# Side-chain replacements in a minibinder against a glycerol uptake antiterminator

The starting design is a 64-residue helical minibinder with no reliably predicted position on its target, the glycerol uptake operon antiterminator regulatory protein from Bacillota. All structures and outcomes here are computed, not measured.

Target sequence: MIQKKEIIASVHDEIALERVLKNNEVDTVFLMSGDLLSSKDQVQKLQGKGKKVFLHIDFMQGLQTDSKGVKYVAEILKPNGIISTKGYIVQEAKKHELLTIQRIFLIDTAAFHNGIAHIRSSKPHAVEVMPGLMPKMIKRLTENLSQPVIAGGLIRTFEEISAAFAGGASAVSLSCPEYWSKNEEEGK

Starting binder sequence: DEIEDALRMAKEKGYDERELKEFVKQYFHFNGDEHRFYSSFKSYFEDEEELEIFRRLFKIVKNM

The two are predicted to dock like this:
Amino acid sequence: MIQKKEIIASVHDEIALERVLKNNEVDTVFLMSGDLLSSKDQVQKLQGKGKKVFLHIDFMQGLQTDSKGVKYVAEILKPNGIISTKGYIVQEAKKHELLTIQRIFLIDTAAFHNGIAHIRSSKPHAVEVMPGLMPKMIKRLTENLSQPVIAGGLIRTFEEISAAFAGGASAVSLSCPEYWSKNEEEGK
Amino acid sequence: DEIEDALRMAKEKGYDERELKEFVKQYFHFNGDEHRFYSSFKSYFEDEEELEIFRRLFKIVKNM
């Protein structure tokens, strides 16, 4: 699913979509906005460029976030996977053989323990932690979960990217296009 | 207009406006408590102007 030390493009609008379609270095795209009408075309365009596409389904316009909504995503929109904060949606998407990323917020000790319990129950393929600015909390997650951890949200600098990876994140998701083209980290 | 001002300030600080709106919206939906945000994340922001941006956004979202 996630390449080691991967940069993932988080796409929130059409301008960002156009830029990532022209980018040859990012392999995975998170579509953070969309609706039941336009998302199919967006998914097809990105997949046509060889990208893995994940749809953030919780706030997709025109779609109820329930089992029938998941079925529509799986059968009609056909992304590679979905992102959700809701464990039951993750479980439902797995039944449709979609890849699943569960997003959690780490705000304090109670949220950390609740997040761990939710992940162990829903068993997503990967976990995205918000915000991606807490390397010590990322490290604690990786010590308590078997899933890859993606650091996402509010990352603006290369130092913040590096800190997330040093904390044990397998990937960083970013909306800042300047970091989608980092040739120094492409390797061979 | 208050939300526009906060988002303009955020753009000047290098935040992606839409990512920031989504983060604040989901965080408020999940927790609803700006004090917990500050106590958990305060050290990760550069200055008081950044904290003021989040304070304004939380106030707007809370009253919606």
């Amino acid at each position: 699913m996630i390449q080691k030390k991967e940069i993932i493009a988080s796409v929130h609008d059409e301008i960002a979509l156009e830029r990532v379609l022209k980018n040859n270095e990012v392999d995975t795209v998170f579509l953070m906005s969309g609706d039941l009408l336009s998302s199919k075309d967006q998914v097809q365009k990105l997949q046509g460029k060889g990208k893995k596409v994940f749809l953030h389904i919780d706030f997709m316009q025109g779609l109820q976030t329930d089992s029938k909504g998941v079925k529509y995503v799986a059968e009609i929109l056909k992304p590679n996977g979905i992102i959700s904060t809701k464990g039951y949606i993750v479980q439902e998407a797995k039944k449709h053989e979609l890849l699943t990323i569960q997003r959690i917020f780490l705000i304090d000790t109670a949220a950390f323990h609740n997040g761990i319990a939710h992940i162990r129950s829903s068993k997503p393929h990967a976990v995205e932690v918000m915000p991606g600015l807490m390397p010590k909390m990322i490290k604690r997650l990786t010590e308590n979960l078997s899933q890859p951890v993606i650091a996402g949200g509010l990352i603006r600098t290369f130092e913040e990217i590096s800190a997330a990876f040093a904390g044990g994140a397998s990937a960083v998701s970013l909306s800042c296009p300047e970091y989608w083209s980092k040739n120094e980290e492409e390797g061979k | 207009d208050e939300i526009e001002d906060a988002l303009r300030m955020a753009k000047e600080k290098g935040y992606d406006e839409r990512e920031l709106k989504e983060f604040v919206k989901q965080y408020f939906h999940f927790n609803g408590d700006e004090h917990r945000f500050y106590s958990s994340f305060k050290s990760y922001f550069e200055d008081e102007e950044e904290l003021e941006i989040f304070r304004r956004l939380f106030k707007i979202v809370k009253n919606m």

Each mutant is built from and compared with the running best, initially the starting design. Residues belong to the binder unless assigned to the target.

## R18K and E22F

Predicted binding is stronger than for the starting design. Helix 2 now has a defined position, with K18 lying against target H12 and forming a salt bridge with target D13. F22 nestles among target H12, M32, H56 and F59, which plausibly suit an aromatic ring better than a carboxylate. The two effects are not separated, and both replacements are carried forward.

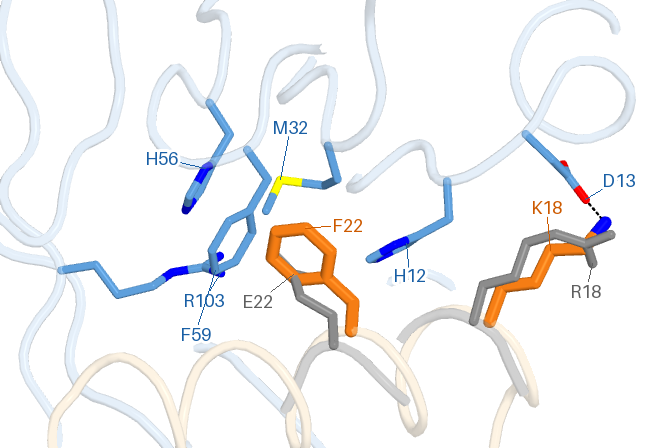
E22F and R18K near target H12, D13, M32, H56 and F59, with old side chains gray, new ones orange and target residues blue. Here and below, any dashes link polar atoms that lie close in one sampled model; the text follows the consensus of the predictions, so the two can differ.

## F22P and F41M

This pair is unfavorable for predicted binding, and the mutant cannot be placed reliably. Proline removes the ring at position 22 and may distort helix 2. Methionine replaces a helix 3 ring that touches target L106, I107, P131 and M134. Either could be responsible, and neither is kept.

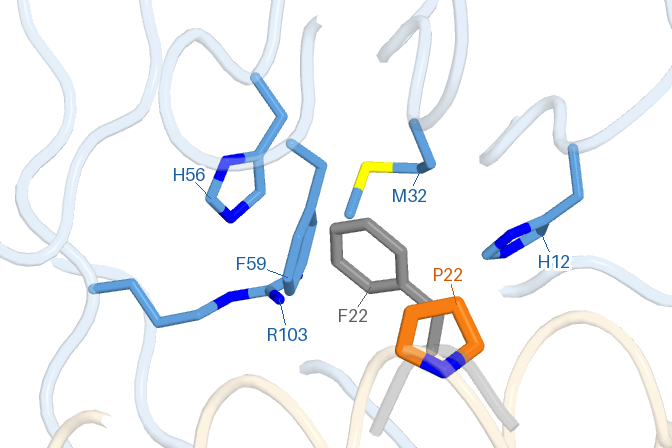
F22P near target H12, M32, H56 and F59.

## Q26S, F30N, Y44V and E50V

These replacements are predicted to leave binding about unchanged. S26 gives up hydrogen bonds to target H56, D58 and R103, V44 loses target L133, and V50 loses the salt bridge from helix 4 to target R156. Meanwhile, N30 gains a hydrogen bond to target T85 and F45 reaches target L154. Gains may offset losses; the running best stands.

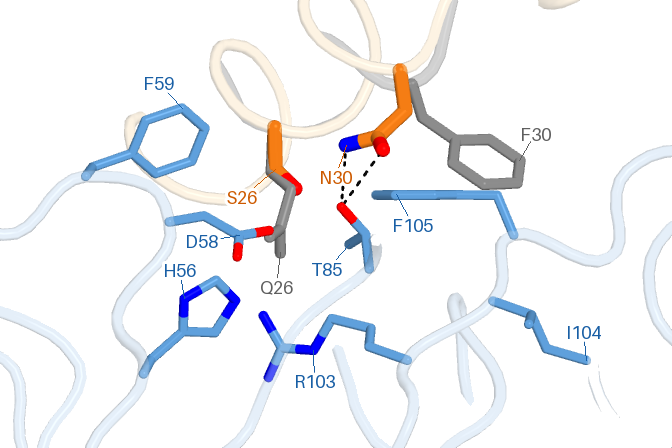
Q26S and F30N near target H56, D58, F59, T85, R103 and F105.

## E19K and E50R

Versus the running best, this mutant is predicted to bind far worse, with no dependable placement. E19 in helix 2 normally hydrogen-bonds to target S175 and the backbone of target L154, while E50 pairs with target R156. Reversing both charges probably disrupts these interactions and adds repulsion. Both replacements are dropped.

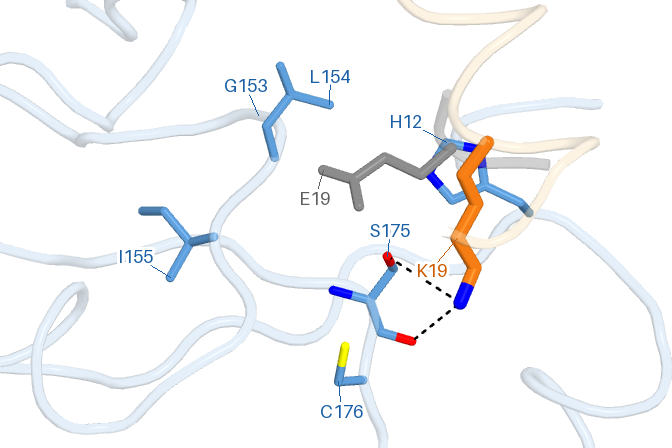
E19K near target H12, G153, L154 and S175.

## Y15F and F30I

Predicted affinity improves. F15, in the loop before helix 2, still rests against target L154 and R156, and I30 in helix 2 retains target T85 and F105. F41 loses contact with target L106. The contacts do not explain the gain, but both replacements join the running best.

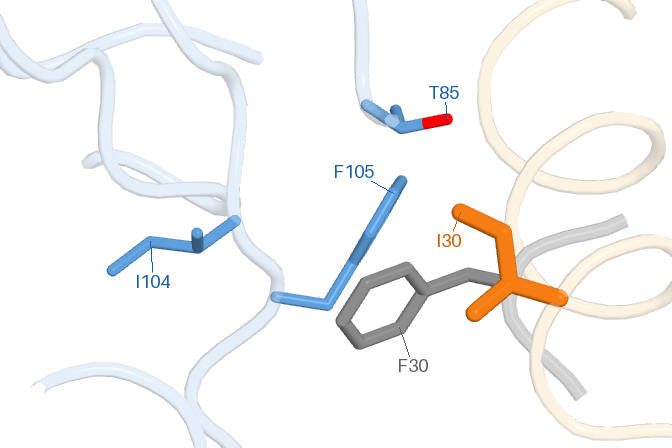
F30I near target T85, I104 and F105.

## Q26E

Modelled binding is stronger than for the running best. In helix 2, glutamate keeps the hydrogen bond to target H56 and contacts with target F59, T85 and F105, and now forms a salt bridge with target R103. That pairing appears to outweigh the nearby negative charge of target D58, formerly a hydrogen-bond partner. Q26E is kept.

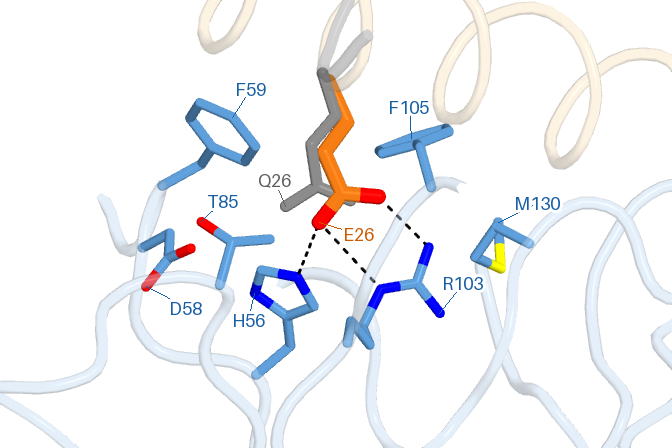
Q26E near target H56, D58, F59 and R103.

## S40L

S40L is neutral for predicted binding. In helix 3, serine touches target I107 and hydrogen-bonds to its backbone. Leucine keeps only the nonpolar contact, while Y44 gains target L133. Added hydrophobic contact may balance the lost bond, and the running best stays as it is.

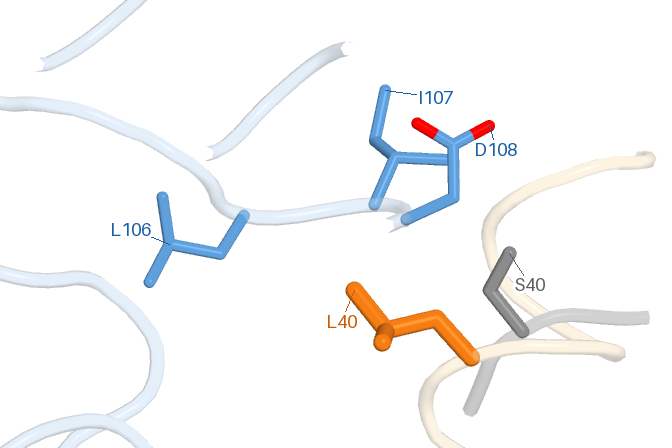
S40L near target L106, I107 and D108.

## F28I, S39K, S40L and Y44L

Together, these replacements are predicted to strengthen binding. L40 now spans target I107, P131 and M134, and position 44 shifts from target M134 to L133. Positions 28 and 39 make no lasting contact before or after. Elsewhere, H29 gains a hydrogen bond to target K86, while E19 loses its bond to target L154. The leucines may fit this hydrophobic patch better as a pair, although no single replacement can be credited. All four are carried forward.

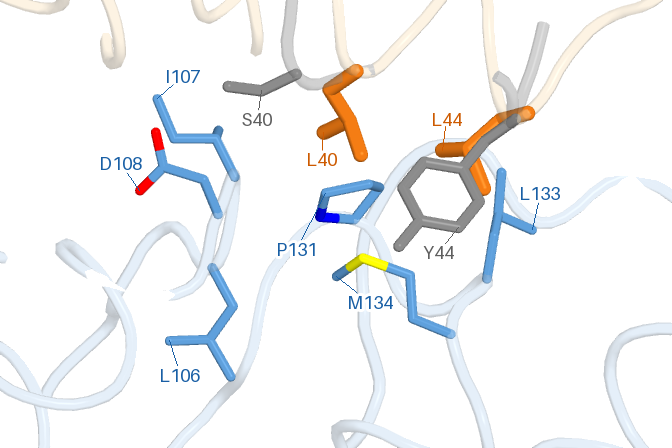
S40L and Y44L near target I107, P131, L133 and M134.

## G14E and F23R

This mutant is expected to bind far worse than the running best and has no well-defined position. F23 in helix 2 sits against target F105, M130, P131, G153 and L154, a nonpolar surface where arginine's charge is probably costly. G14 only grazes target R156, but replacing it could strain the loop. Neither replacement is kept.

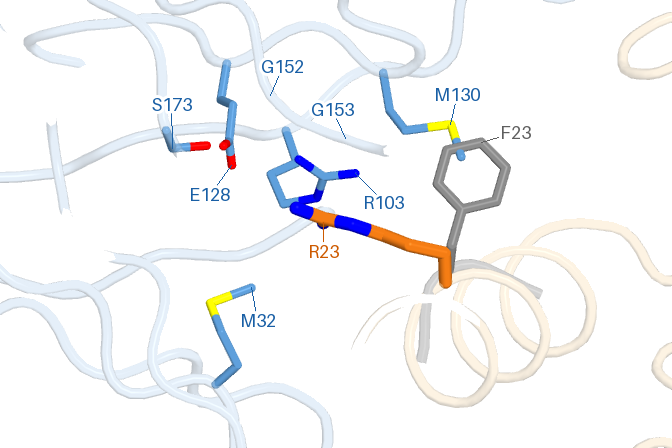
F23R near target M32, R103, M130 and G153.

## L40K

Predicted affinity is reduced. Lysine retains target I107 but loses target P131 and M134, although F41 and L44 pick up those contacts. Since serine matches leucine in an earlier background, the penalty may reflect charge on a hydrophobic patch more than the loss of leucine itself. L40 stays.

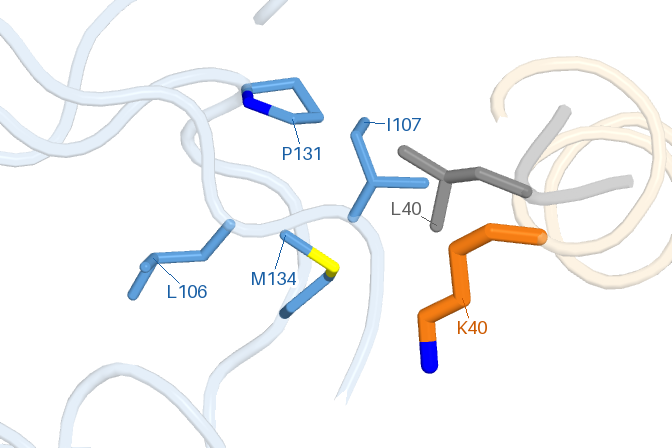
L40K near target I107, P131 and M134.

## H35E and F37L

Computed binding is stronger than for the running best. In helix 3, position 35 has no persistent target contact and position 37 only brushes target I107, both before and after. E19 regains its hydrogen bond to the backbone of target L154, suggesting an indirect effect on how the binder sits. Both replacements are retained.

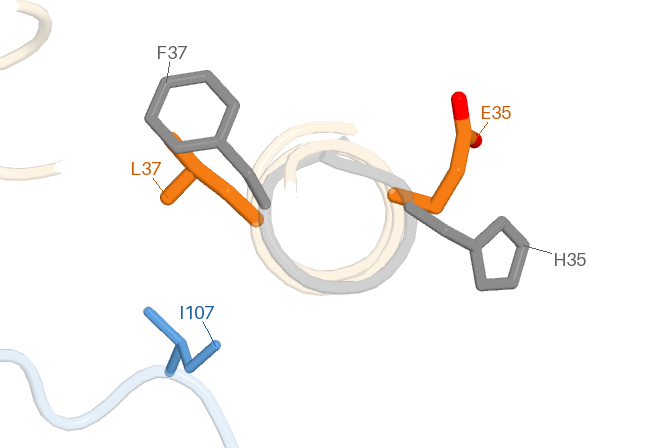
F37L and H35E, shown with target I107.

## E19K and I30V

The pair is unfavorable for modelled binding. K19 trades hydrogen bonds with target L154 and S175 for bonds with target S173, and loses target H12. The smaller V30 still touches target T85 and F105. Position 19 is thus the likelier cause, though it is not isolated. The mutant is set aside.

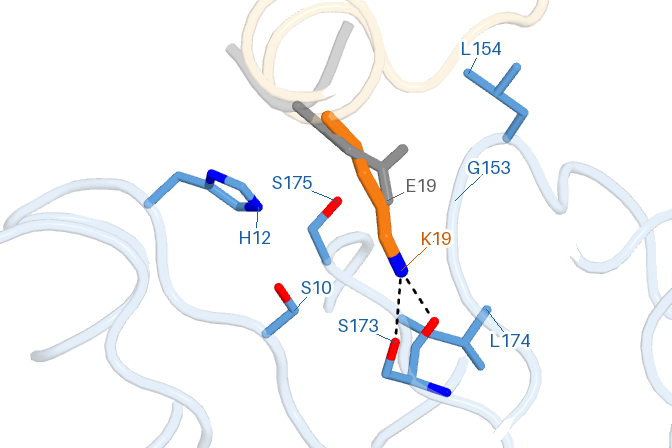
E19K near target H12, L154, S173 and S175.

## A6V and V61L

The calculations predict that this pair strengthens binding. Neither position, in helices 1 and 4 respectively, makes sustained target contact before or after, and F54 loses target L154. The contacts offer no explanation, though larger side chains might adjust the binder's internal packing. Both are carried forward.

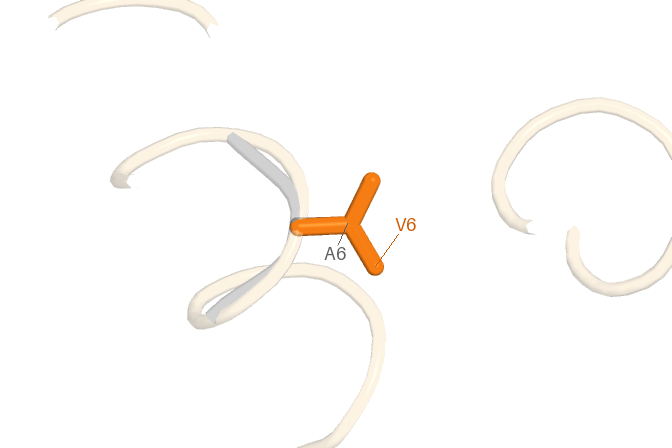
A6V, with no target residue close enough to be drawn.

## E19W and E50Y

Relative to the running best, this mutant is predicted to bind worse. W19 spreads over target S10, G152, G153 and S173 through S175, but lacks glutamate's hydrogen bonds. Y50 substitutes a hydrogen bond for the salt bridge to target R156, which also loses its bond to the backbone of binder K13. Bulk apparently does not compensate for these polar interactions, and both glutamates stay.

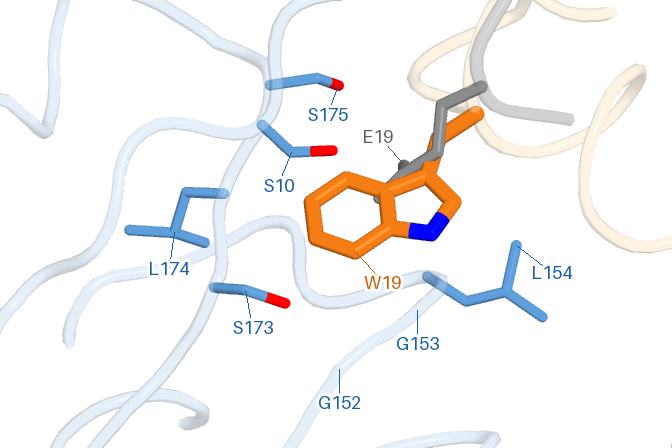
E19W near target S10, G153, S173 and S175.

## F15W, F23L, H29S and L37P

Computed affinity is reduced. L23 loses target F105 and P131 while gaining target G153, and S29 loses the hydrogen bond to target K86. W15 keeps target R156, and P37 touches target I107 more fully but may disturb helix 3. L20 and Y27 also lose nonpolar contacts. Several causes are plausible, and none of the replacements is kept.

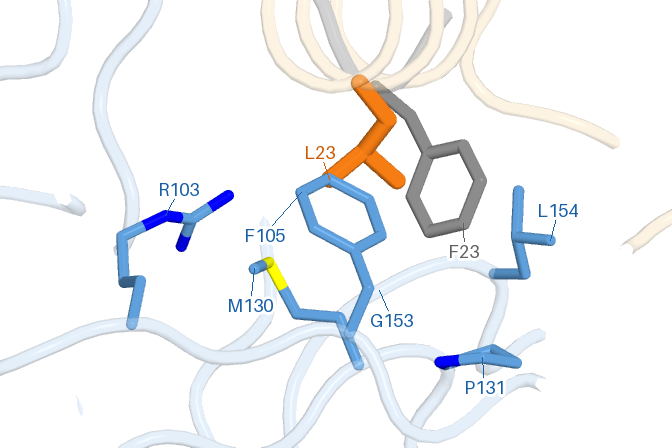
F23L near target F105, M130, P131 and L154.

## F15L, L20M, F23K and E26Y

Predicted binding is far weaker than for the running best, and no reliable complex emerges. F23K puts a charge where a ring meets nonpolar target residues, and E26Y removes the acidic partner of target R103. These seem the likeliest causes, although F15 and L20 also contact the target, at R156 and L154 respectively. The mutant is discarded.

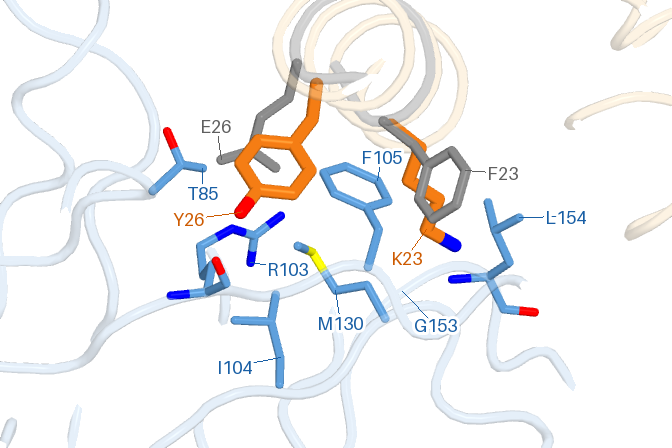
E26Y and F23K, laid onto the earlier design's pose, near target T85, R103, F105 and M130.

## The final design and what the target favors

The overall best is the running best after A6V and V61L. It has a confidently modelled interface and is predicted to bind far better than the starting design.

Final binder sequence: DEIEDVLRMAKEKGFDEKELKFFVKEYIHINGDEERLYKLFKSLFEDEEELEIFRRLFKILKNM

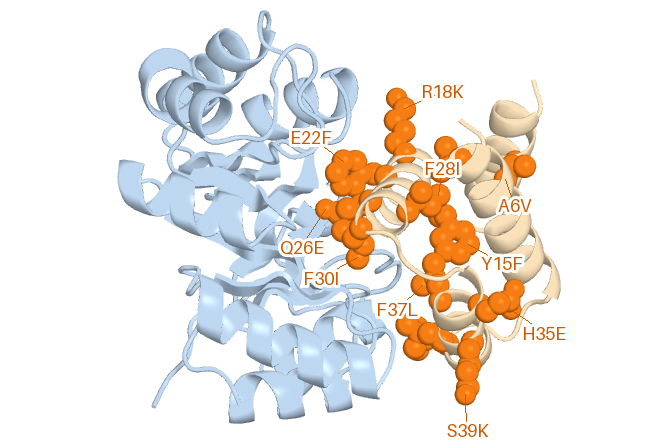
The final complex, with the target pale blue, the binder pale orange and side chains that differ from the start as orange spheres.

The predictions favor an interface carried by helix 2, with aromatic F22 against target H12, M32, H56 and F59, and F23 against target F105, M130, P131 and L154. Polar residues flank these rings: K18 pairs with target D13, E19 hydrogen-bonds to target L154 and S175, and E26 pairs with target R103. Of these preferences, only glutamate over glutamine at position 26 is tested alone. On helix 3, nonpolar L40 and L44 cover target I107, P131, L133 and M134. E50 pairs with target R156, although one neutral mutant does without that bridge.

The predictions disfavor lysine at position 40. With less certainty, because other replacements accompany them, they also disfavor positive charge at 19, 23 or 50, tryptophan at 19, and proline within the interface helices.